# Tuning a minibinder against a DUF4304 protein

The target is a DUF4304 domain-containing protein from the Patescibacteria group.

Target sequence: MSLTKKAKDQLIKALFGKASVPRGLFEISQYFKNYGVINFKYEKGENGEIIAISTNFRYGSIITSGTDKYQLDKNIKDAILTSFDIPSSFAKEASIQKIGDKKGKYALA

Starting minibinder sequence: MKKEYLNMMFVITGPLSEKIMLKLLLDVEIPAEYAKKQIKKIKNLAGKELSKAMTKIVKEYYENN

Structure prediction before any mutation:
Amino acid sequence: MSLTKKAKDQLIKALFGKASVPRGLFEISQYFKNYGVINFKYEKGENGEIIAISTNFRYGSIITSGTDKYQLDKNIKDAILTSFDIPSSFAKEASIQKIGDKKGKYALA
Amino acid sequence: MKKEYLNMMFVITGPLSEKIMLKLLLDVEIPAEYAKKQIKKIKNLAGKELSKAMTKIVKEYYENN
């Protein structure tokens, strides 16, 4: 009952989610068209890892970590794909790129 | 920062320390004592399972308050 609108939206997504990769690729494209880049802030973890937390993702928070800047970049891209149900094997089709070295901004290329 | 909890949906990829879990819950104004108690129950989860558990903590808190 309290889930009526939420359930309808989830059912629409589930009905098309069986071909989830094509749907996810469409959704990520629409997201970036409508809302622009995804920004991340970085924090130092207790074991020296770098933690990235999204600051402006409209569907919630994306959180990941890496041991260095290179691994963190890869993991951020993977976390964005995960948010849209896109397997990392489709990263080339999604073409997420970091915008600038120091700002933690990510967009479609 | 007033609107952070309106956009709260956790997608966590991998393990996360209890300190960061607490920070995330405090950012959406979950009381510290309640958050710490809930984190003890889920501290060994990671990735998708942690994402679901953290989201559930927030939803249940606001349903009861």

All structures and binding effects described here are computational predictions, with no experimental measurements behind them.

## The binder's strand and the target's strand edge

The first mutant, Phe10Ser, is predicted to impair binding severely. In the starting design, Phe10 sits on the binder's strand and rests against target Ile63; with serine there, the binder cannot be placed reliably on the target. A small polar side chain is probably a poor substitute for the ring beside this hydrophobic residue. The starting sequence remains the working design.

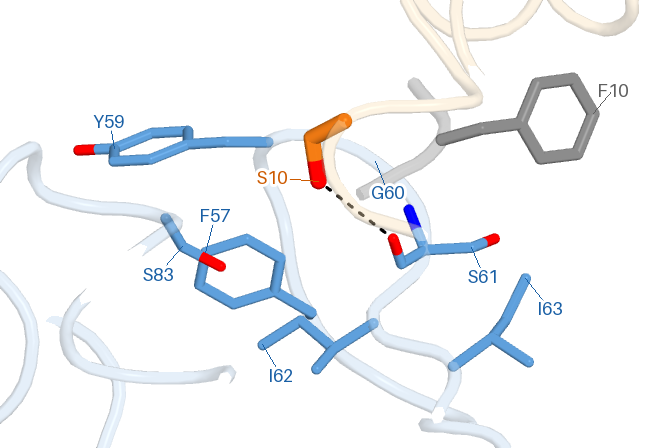
Phe10Ser near target Ser61 and Ile63, with the old side chain in gray, the new one in orange and target residues in blue. Only one of the repeated predictions is pictured each time, with dashes for its possible hydrogen bonds; only those that persist from model to model count as bonds in the text.

With Met9Arg, predicted affinity increases greatly. Met9 lies against target Tyr59 and makes a backbone hydrogen bond with Ser61. Arginine keeps that bond and reaches target Ser83, touching it and hydrogen bonding to its backbone. The pose shifts, and binder Met8 meets target Gly60. The gain may come from the new polar link, the shift or both. This mutant becomes the working design.

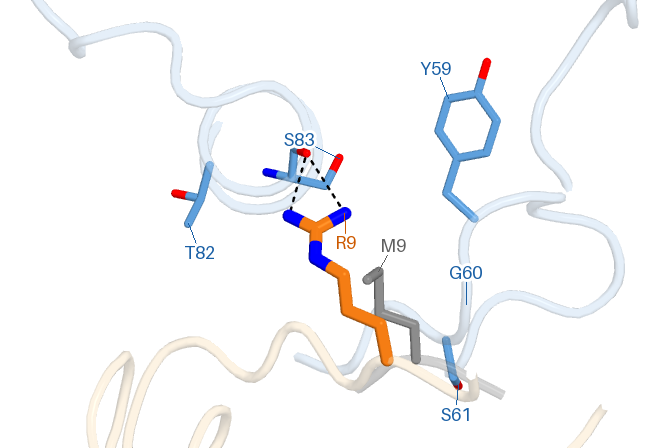
Met9Arg among target Tyr59, Ser61 and Ser83.

Ile12Trp is computed to be strongly unfavorable. Ile12, further along the strand, makes a hydrophobic contact with target Ile63, and the mutant has no dependable bound pose. The bulky indole may not fit where the two strands meet, so isoleucine stays.

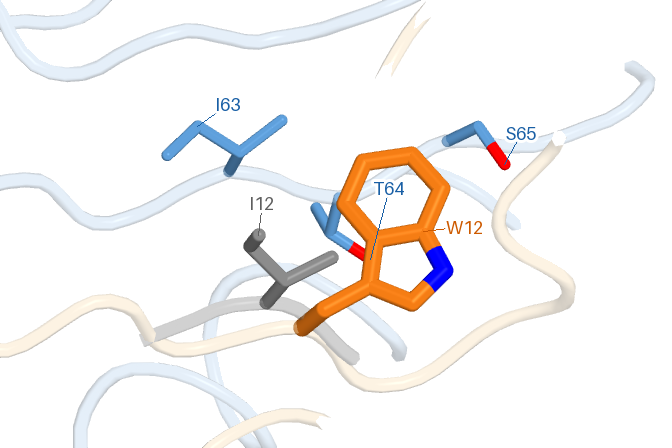
Ile12Trp beside target Ile63, Thr64 and Ser65.

Predicted affinity decreases sharply for Arg9Met+Phe10Trp+Ile12Leu, which is discarded. In the working design, these positions touch target Ser83, Ser61 and Ile63, respectively, but the mutant's placement is uncertain. Undoing the favorable arginine probably contributes, although its effect cannot be separated from those of the larger ring and the differently branched leucine.

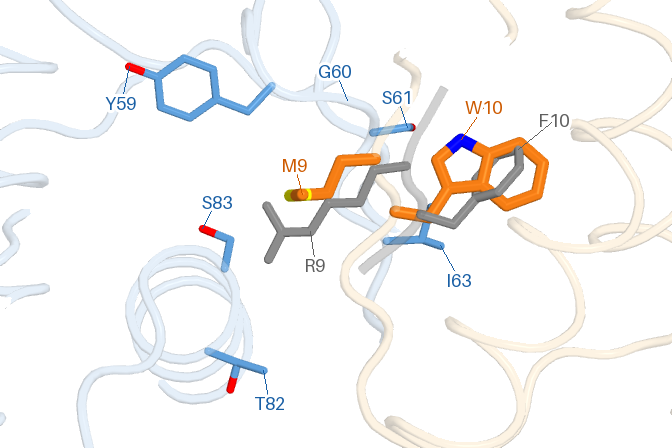
Arg9Met and Phe10Trp laid onto the earlier design's pose, near target Tyr59, Ser61 and Ser83.

## The second helix and the strand alongside it

Lys23Leu+Leu24Lys is predicted to impair binding greatly and is not kept. On the binder's second helix, Lys23 forms a salt bridge with target Glu43, while Leu24 covers target Ile53 and Ile63. Swapping them leaves no trustworthy pose. The swap plausibly mismatches charged and hydrophobic surfaces, but neither mutation is tested alone.

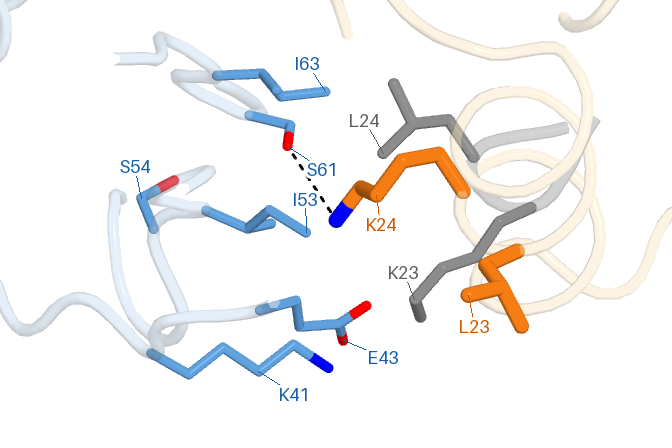
Lys23Leu+Leu24Lys facing target Lys41, Glu43, Ile53 and Ile63.

Ile20Met+Asp27Glu+Asn44Asp is predicted to improve binding. Asp27 has no steady partner, whereas the longer glutamate forms a salt bridge with target Lys41. Ile20 rests on target Ile51, but methionine only grazes Glu43, Ile51 and Ile53. Binder loop position 44 makes no lasting contact in either form.

Elsewhere, binder Arg9 gains a backbone hydrogen bond with target Tyr59, and binder Lys23 loses its packing against Glu43 while keeping the salt bridge. The added polar contacts could explain the gain, though no single mutation can be credited. All three enter the working design.

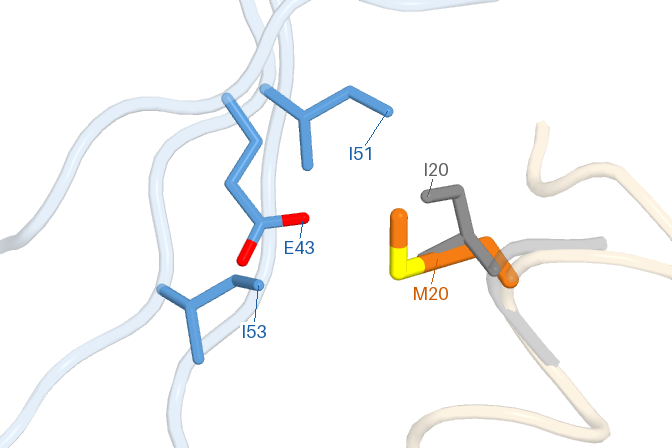
Ile20Met near target Glu43, Ile51 and Ile53.

Lys40Glu leaves predicted affinity essentially unchanged. Neither residue at this position on the binder's third helix makes steady contact with the target, which probably explains why reversing the charge matters so little. The working design keeps Lys40.

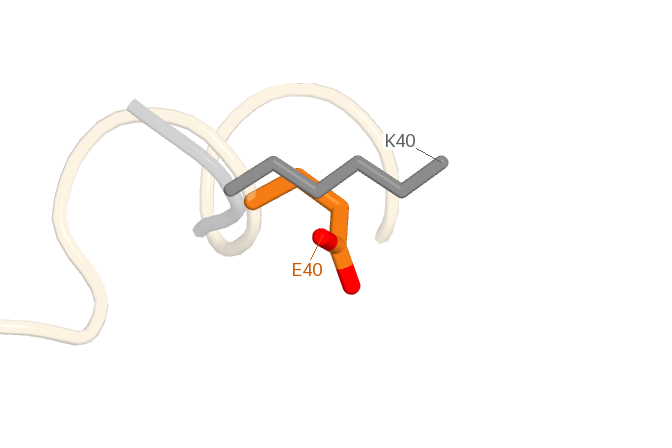
Lys40Glu, with no target residue close enough to be drawn.

Arg9Leu+Leu24Arg is computed to be roughly neutral and is not adopted. Leu9 preserves the backbone bonds to target Tyr59 and Ser61 but loses the bond to Ser83. Arg24 still lies across target Ile53 and Ile63 and adds a salt bridge with Glu43, though it approaches the like-charged Lys41. Binder Met8 gains contact with target Ser61, as do Phe10 and Leu16 with Ile63. Gains and losses may cancel, with arginine's long aliphatic stem standing in for leucine at position 24.

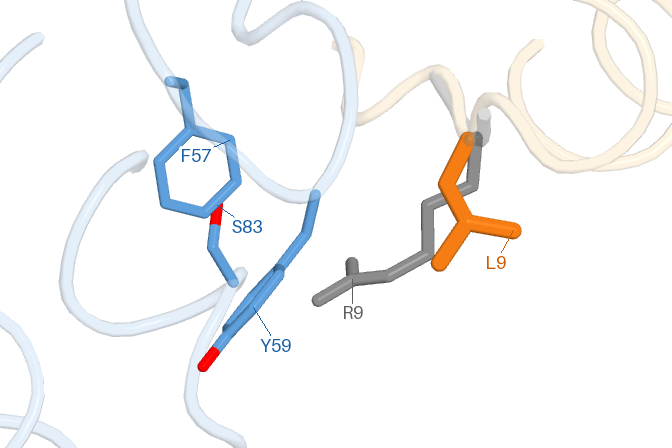
Arg9Leu near target Phe57, Tyr59 and Ser83.

For Arg9Phe+Val11Pro+Leu24Phe, predicted affinity decreases steeply, and the working design stands. Binder Val11 normally pairs its backbone with target Ser61 and Ile63 and rests its side chain against Thr82 and Ser83. The mutant yields no reliable complex. Proline lacks the amide hydrogen needed for this strand pairing and is the likeliest cause, although either new phenylalanine could contribute.

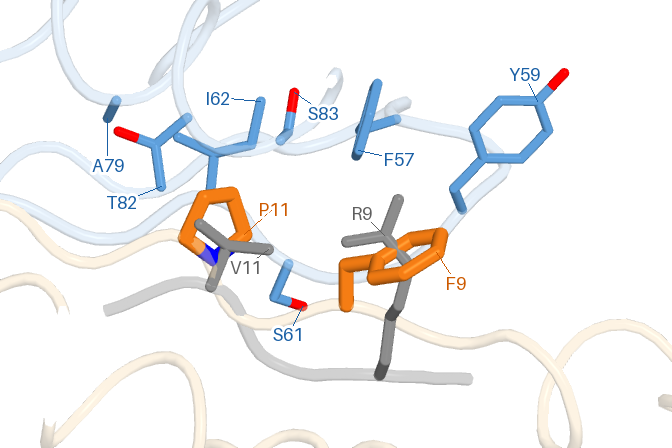
Val11Pro and Arg9Phe with target Tyr59, Ser61, Thr82 and Ser83.

Lys23Glu+Glu63Leu is computed to be favorable and becomes the working design. Position 23 gives up its salt bridge with target Glu43 and places a like charge nearby, ordinarily a penalty. The binder's own position 63, in its fourth helix, has no steady target contact before or after. Binder Met20 does settle against target Ile51, but the contacts do not clearly explain the improvement.

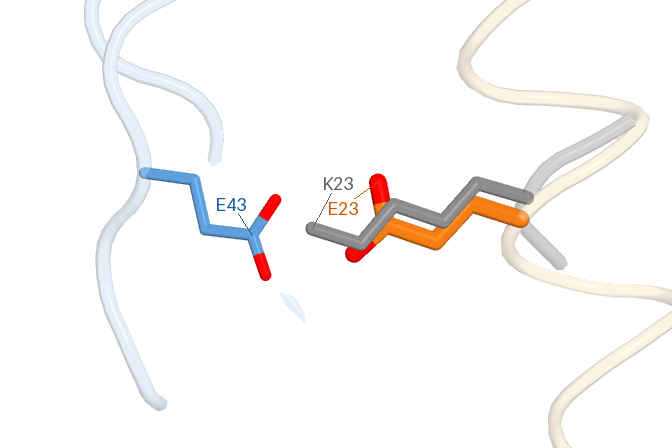
Lys23Glu beside target Glu43.

Predicted affinity holds about level with Glu27Asp+Ala46Ser, so neither mutation is retained. Binder Glu27 bridges to target Lys41 but also lies near the negative Glu43. The shorter aspartate only brushes Lys41, perhaps giving up attraction and repulsion together. Binder loop position 46 has no stable target contact either way.

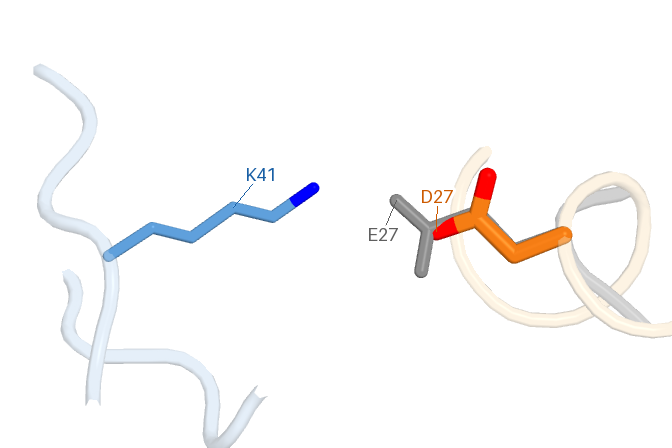
Glu27Asp beside target Lys41.

## The strand and its flanking loops

Arg9Ala+Val11Ala+Lys19Arg is predicted to impair binding severely and is dropped. The alanines remove side chains that reach target Tyr59, Thr82 and Ser83, while arginine replaces a helix lysine that leans on target Glu46. No convincing pose remains. Alanine can still form backbone hydrogen bonds, so the result suggests that the strand also needs side-chain contacts, though Lys19Arg may share the blame.

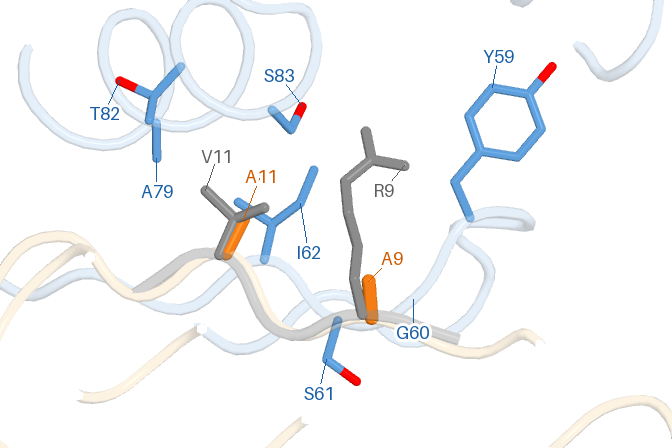
Val11Ala and Arg9Ala near target Tyr59, Ser61, Thr82 and Ser83.

With Met8Trp+Phe10Tyr+Thr13Ile, predicted affinity decreases. Trp8 keeps the loop's contact with target Gly60 and adds a hydrogen bond to Ser61, which Tyr10 touches as phenylalanine does. Ile13 retains the backbone bond to target Ile63 and the packing against Ala79 and Thr82, but loses threonine's hydrogen bonds to Thr64. Binder Leu24 also leaves target Ile53. The missing hydroxyl is a plausible, though not isolated, cause, and the mutant is set aside.

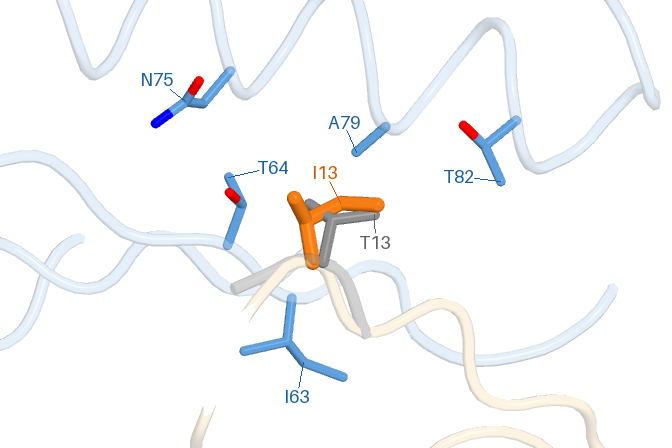
Thr13Ile among target Ile63, Thr64, Ala79 and Thr82.

Leu16Met is computed to be highly unfavorable. In the loop after the binder's strand, Leu16 only skims target Ile63, and methionine makes fuller contact. However, binder Arg9 loses its packing against target Tyr59, Leu24 parts from target Ile53, and Glu27 moves away from target Glu43. A closer fit at one spot may disturb the wider interface, so leucine stays.

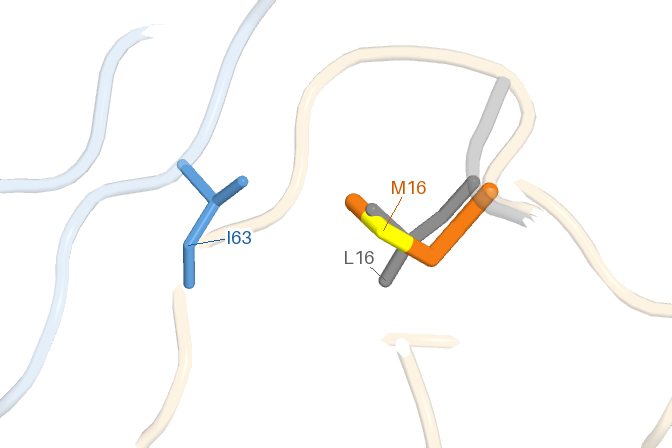
Leu16Met beside target Ile63.

## The charged helix face and the start of the strand

On its own, Glu27Asp has little effect on predicted affinity. Shortening this side chain again removes both the salt bridge to target Lys41 and the close approach to Glu43. That bridge therefore seems to offer little net benefit in the working design, which keeps Glu27.

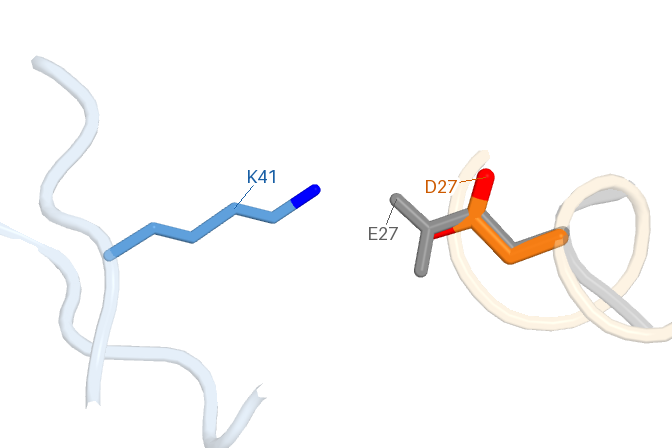
The single mutation Glu27Asp next to target Lys41.

Met8Phe+Arg9Ile+Glu23Lys is predicted to leave binding about the same and is not carried forward. Phe8 touches target Ser61 as well as Gly60. Ile9 keeps the backbone pairing and the contact with target Tyr59 but lacks the bond to Ser83. Lys23 restores the salt bridge with target Glu43. Meanwhile, binder Val11 gains contact with target Ile62, and Met20 loses target Ile51. These changes may offset one another, and arginine at position 9 again appears replaceable in a suitable combination.

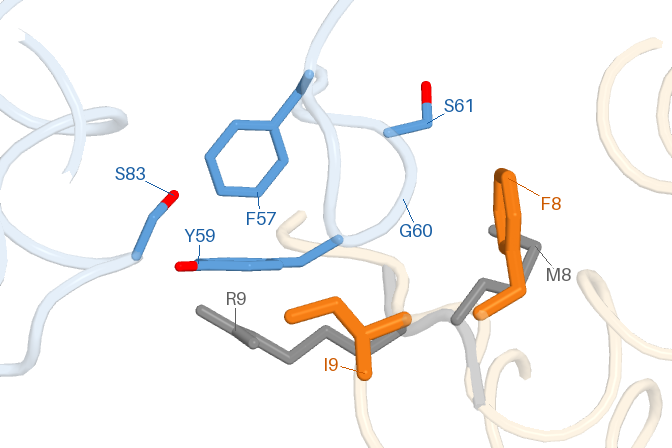
Arg9Ile and Met8Phe near target Tyr59, Gly60, Ser61 and Ser83.

## Where the strand meets the target's helix

Thr13Asp brings a large decrease in predicted affinity. Aspartate still hydrogen bonds to target Thr64, but loses the backbone bonds to Ile63 and Thr64 and the packing against Ala79 and Thr82. Binder Arg9 gains a salt bridge with target Asp85 while giving up its packing against Tyr59, and Leu24 loses target Ile53. A carboxylate probably suits this partly nonpolar site poorly. Threonine is retained.

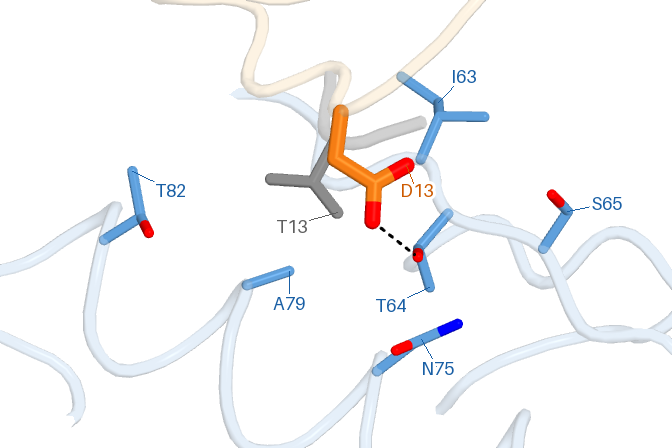
Thr13Asp among target Ile63, Thr64, Ala79 and Thr82.

Met8Tyr+Thr13Phe+Met20Asn is computed to be strongly unfavorable and is rejected. Tyr8 adds hydrogen bonds to target Gly60 and Ser61. Phe13 keeps its backbone bond to target Ile63 and extends its packing to Asp78, but forfeits the hydrogen bonds to Thr64. Polar Asn20 gives up methionine's packing against target Ile51 and Ile53, and binder Leu24 also loses Ile53. The losses at positions 13 and 20 plausibly outweigh the added contacts.

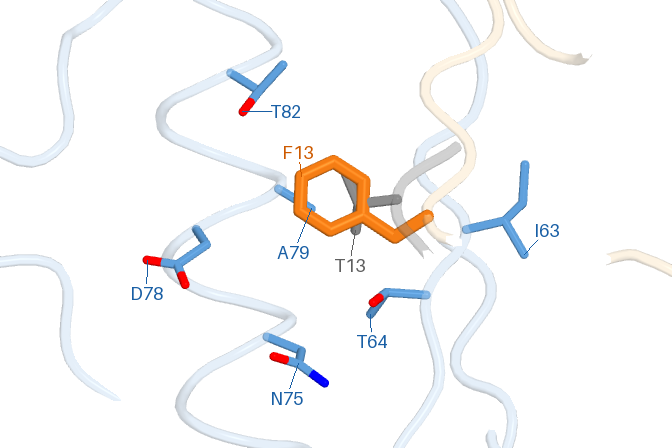
Thr13Phe near target Thr64, Asp78, Ala79 and Thr82.

Val11Lys is predicted to impair binding greatly, so valine stays. Val11 fits against target Thr82 and Ser83 in the middle of the paired strand, and with lysine the binder has no well-defined position. This site likely needs a compact, strand-favoring side chain and cannot accommodate a long, charged one.

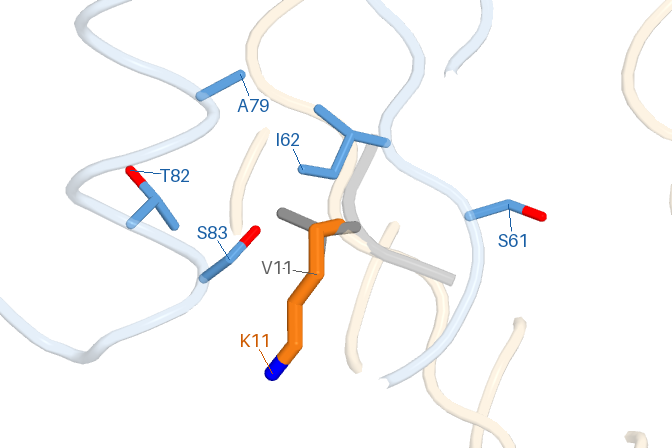
Val11Lys beside target Ser61, Ile62, Thr82 and Ser83.

## The whole interface

The best design overall carries Met9Arg+Ile20Met+Lys23Glu+Asp27Glu+Asn44Asp+Glu63Leu. Its predicted binding is far better than that of the starting design, and its interface is modelled with confidence.

Final sequence: MKKEYLNMRFVITGPLSEKMMLELLLEVEIPAEYAKKQIKKIKDLAGKELSKAMTKIVKEYYLNN

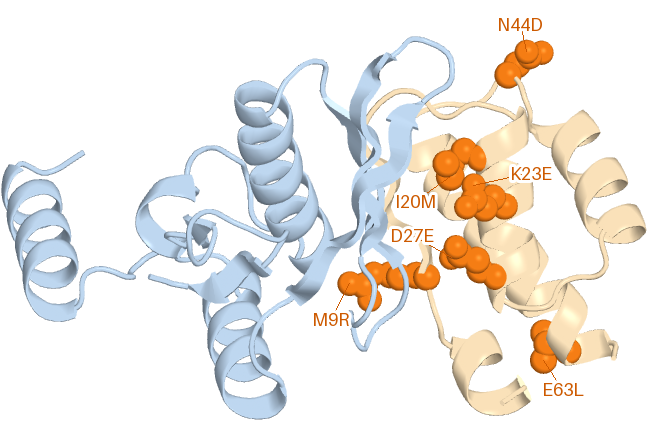
The final complex, with the target in pale blue, the binder in pale orange and side chains that differ from the start as orange spheres.

The predictions favor a binder strand whose positions 9, 11 and 13 pair through the backbone with target Tyr59, Ser61 and Ile63. At position 9, arginine reaches target Ser83 and is the only gain isolated to one mutation, although leucine and isoleucine are tolerated in combinations. Position 11 favors compact valine against the target's helix. Position 13 favors threonine, which both hydrogen bonds to target Thr64 and fits against Ala79 and Thr82. Phe10, Ile12 and Leu16 are best left in place.

On the second helix, the predictions favor side chains with substantial aliphatic surface at positions 20 and 24, covering target Ile51, Ile53 and Ile63. Charges at positions 23 and 27 are more forgiving, and their salt bridges are a poor guide to predicted affinity.

The changes to avoid are serine at 10, lysine at 11, tryptophan at 12, aspartate at 13 and methionine at 16. Combined mutants also cast doubt on proline or alanine at 11 and larger hydrophobic residues at 13. An extra local contact is not expected to help if it costs the strand pairing or the hydrophobic packing beside it.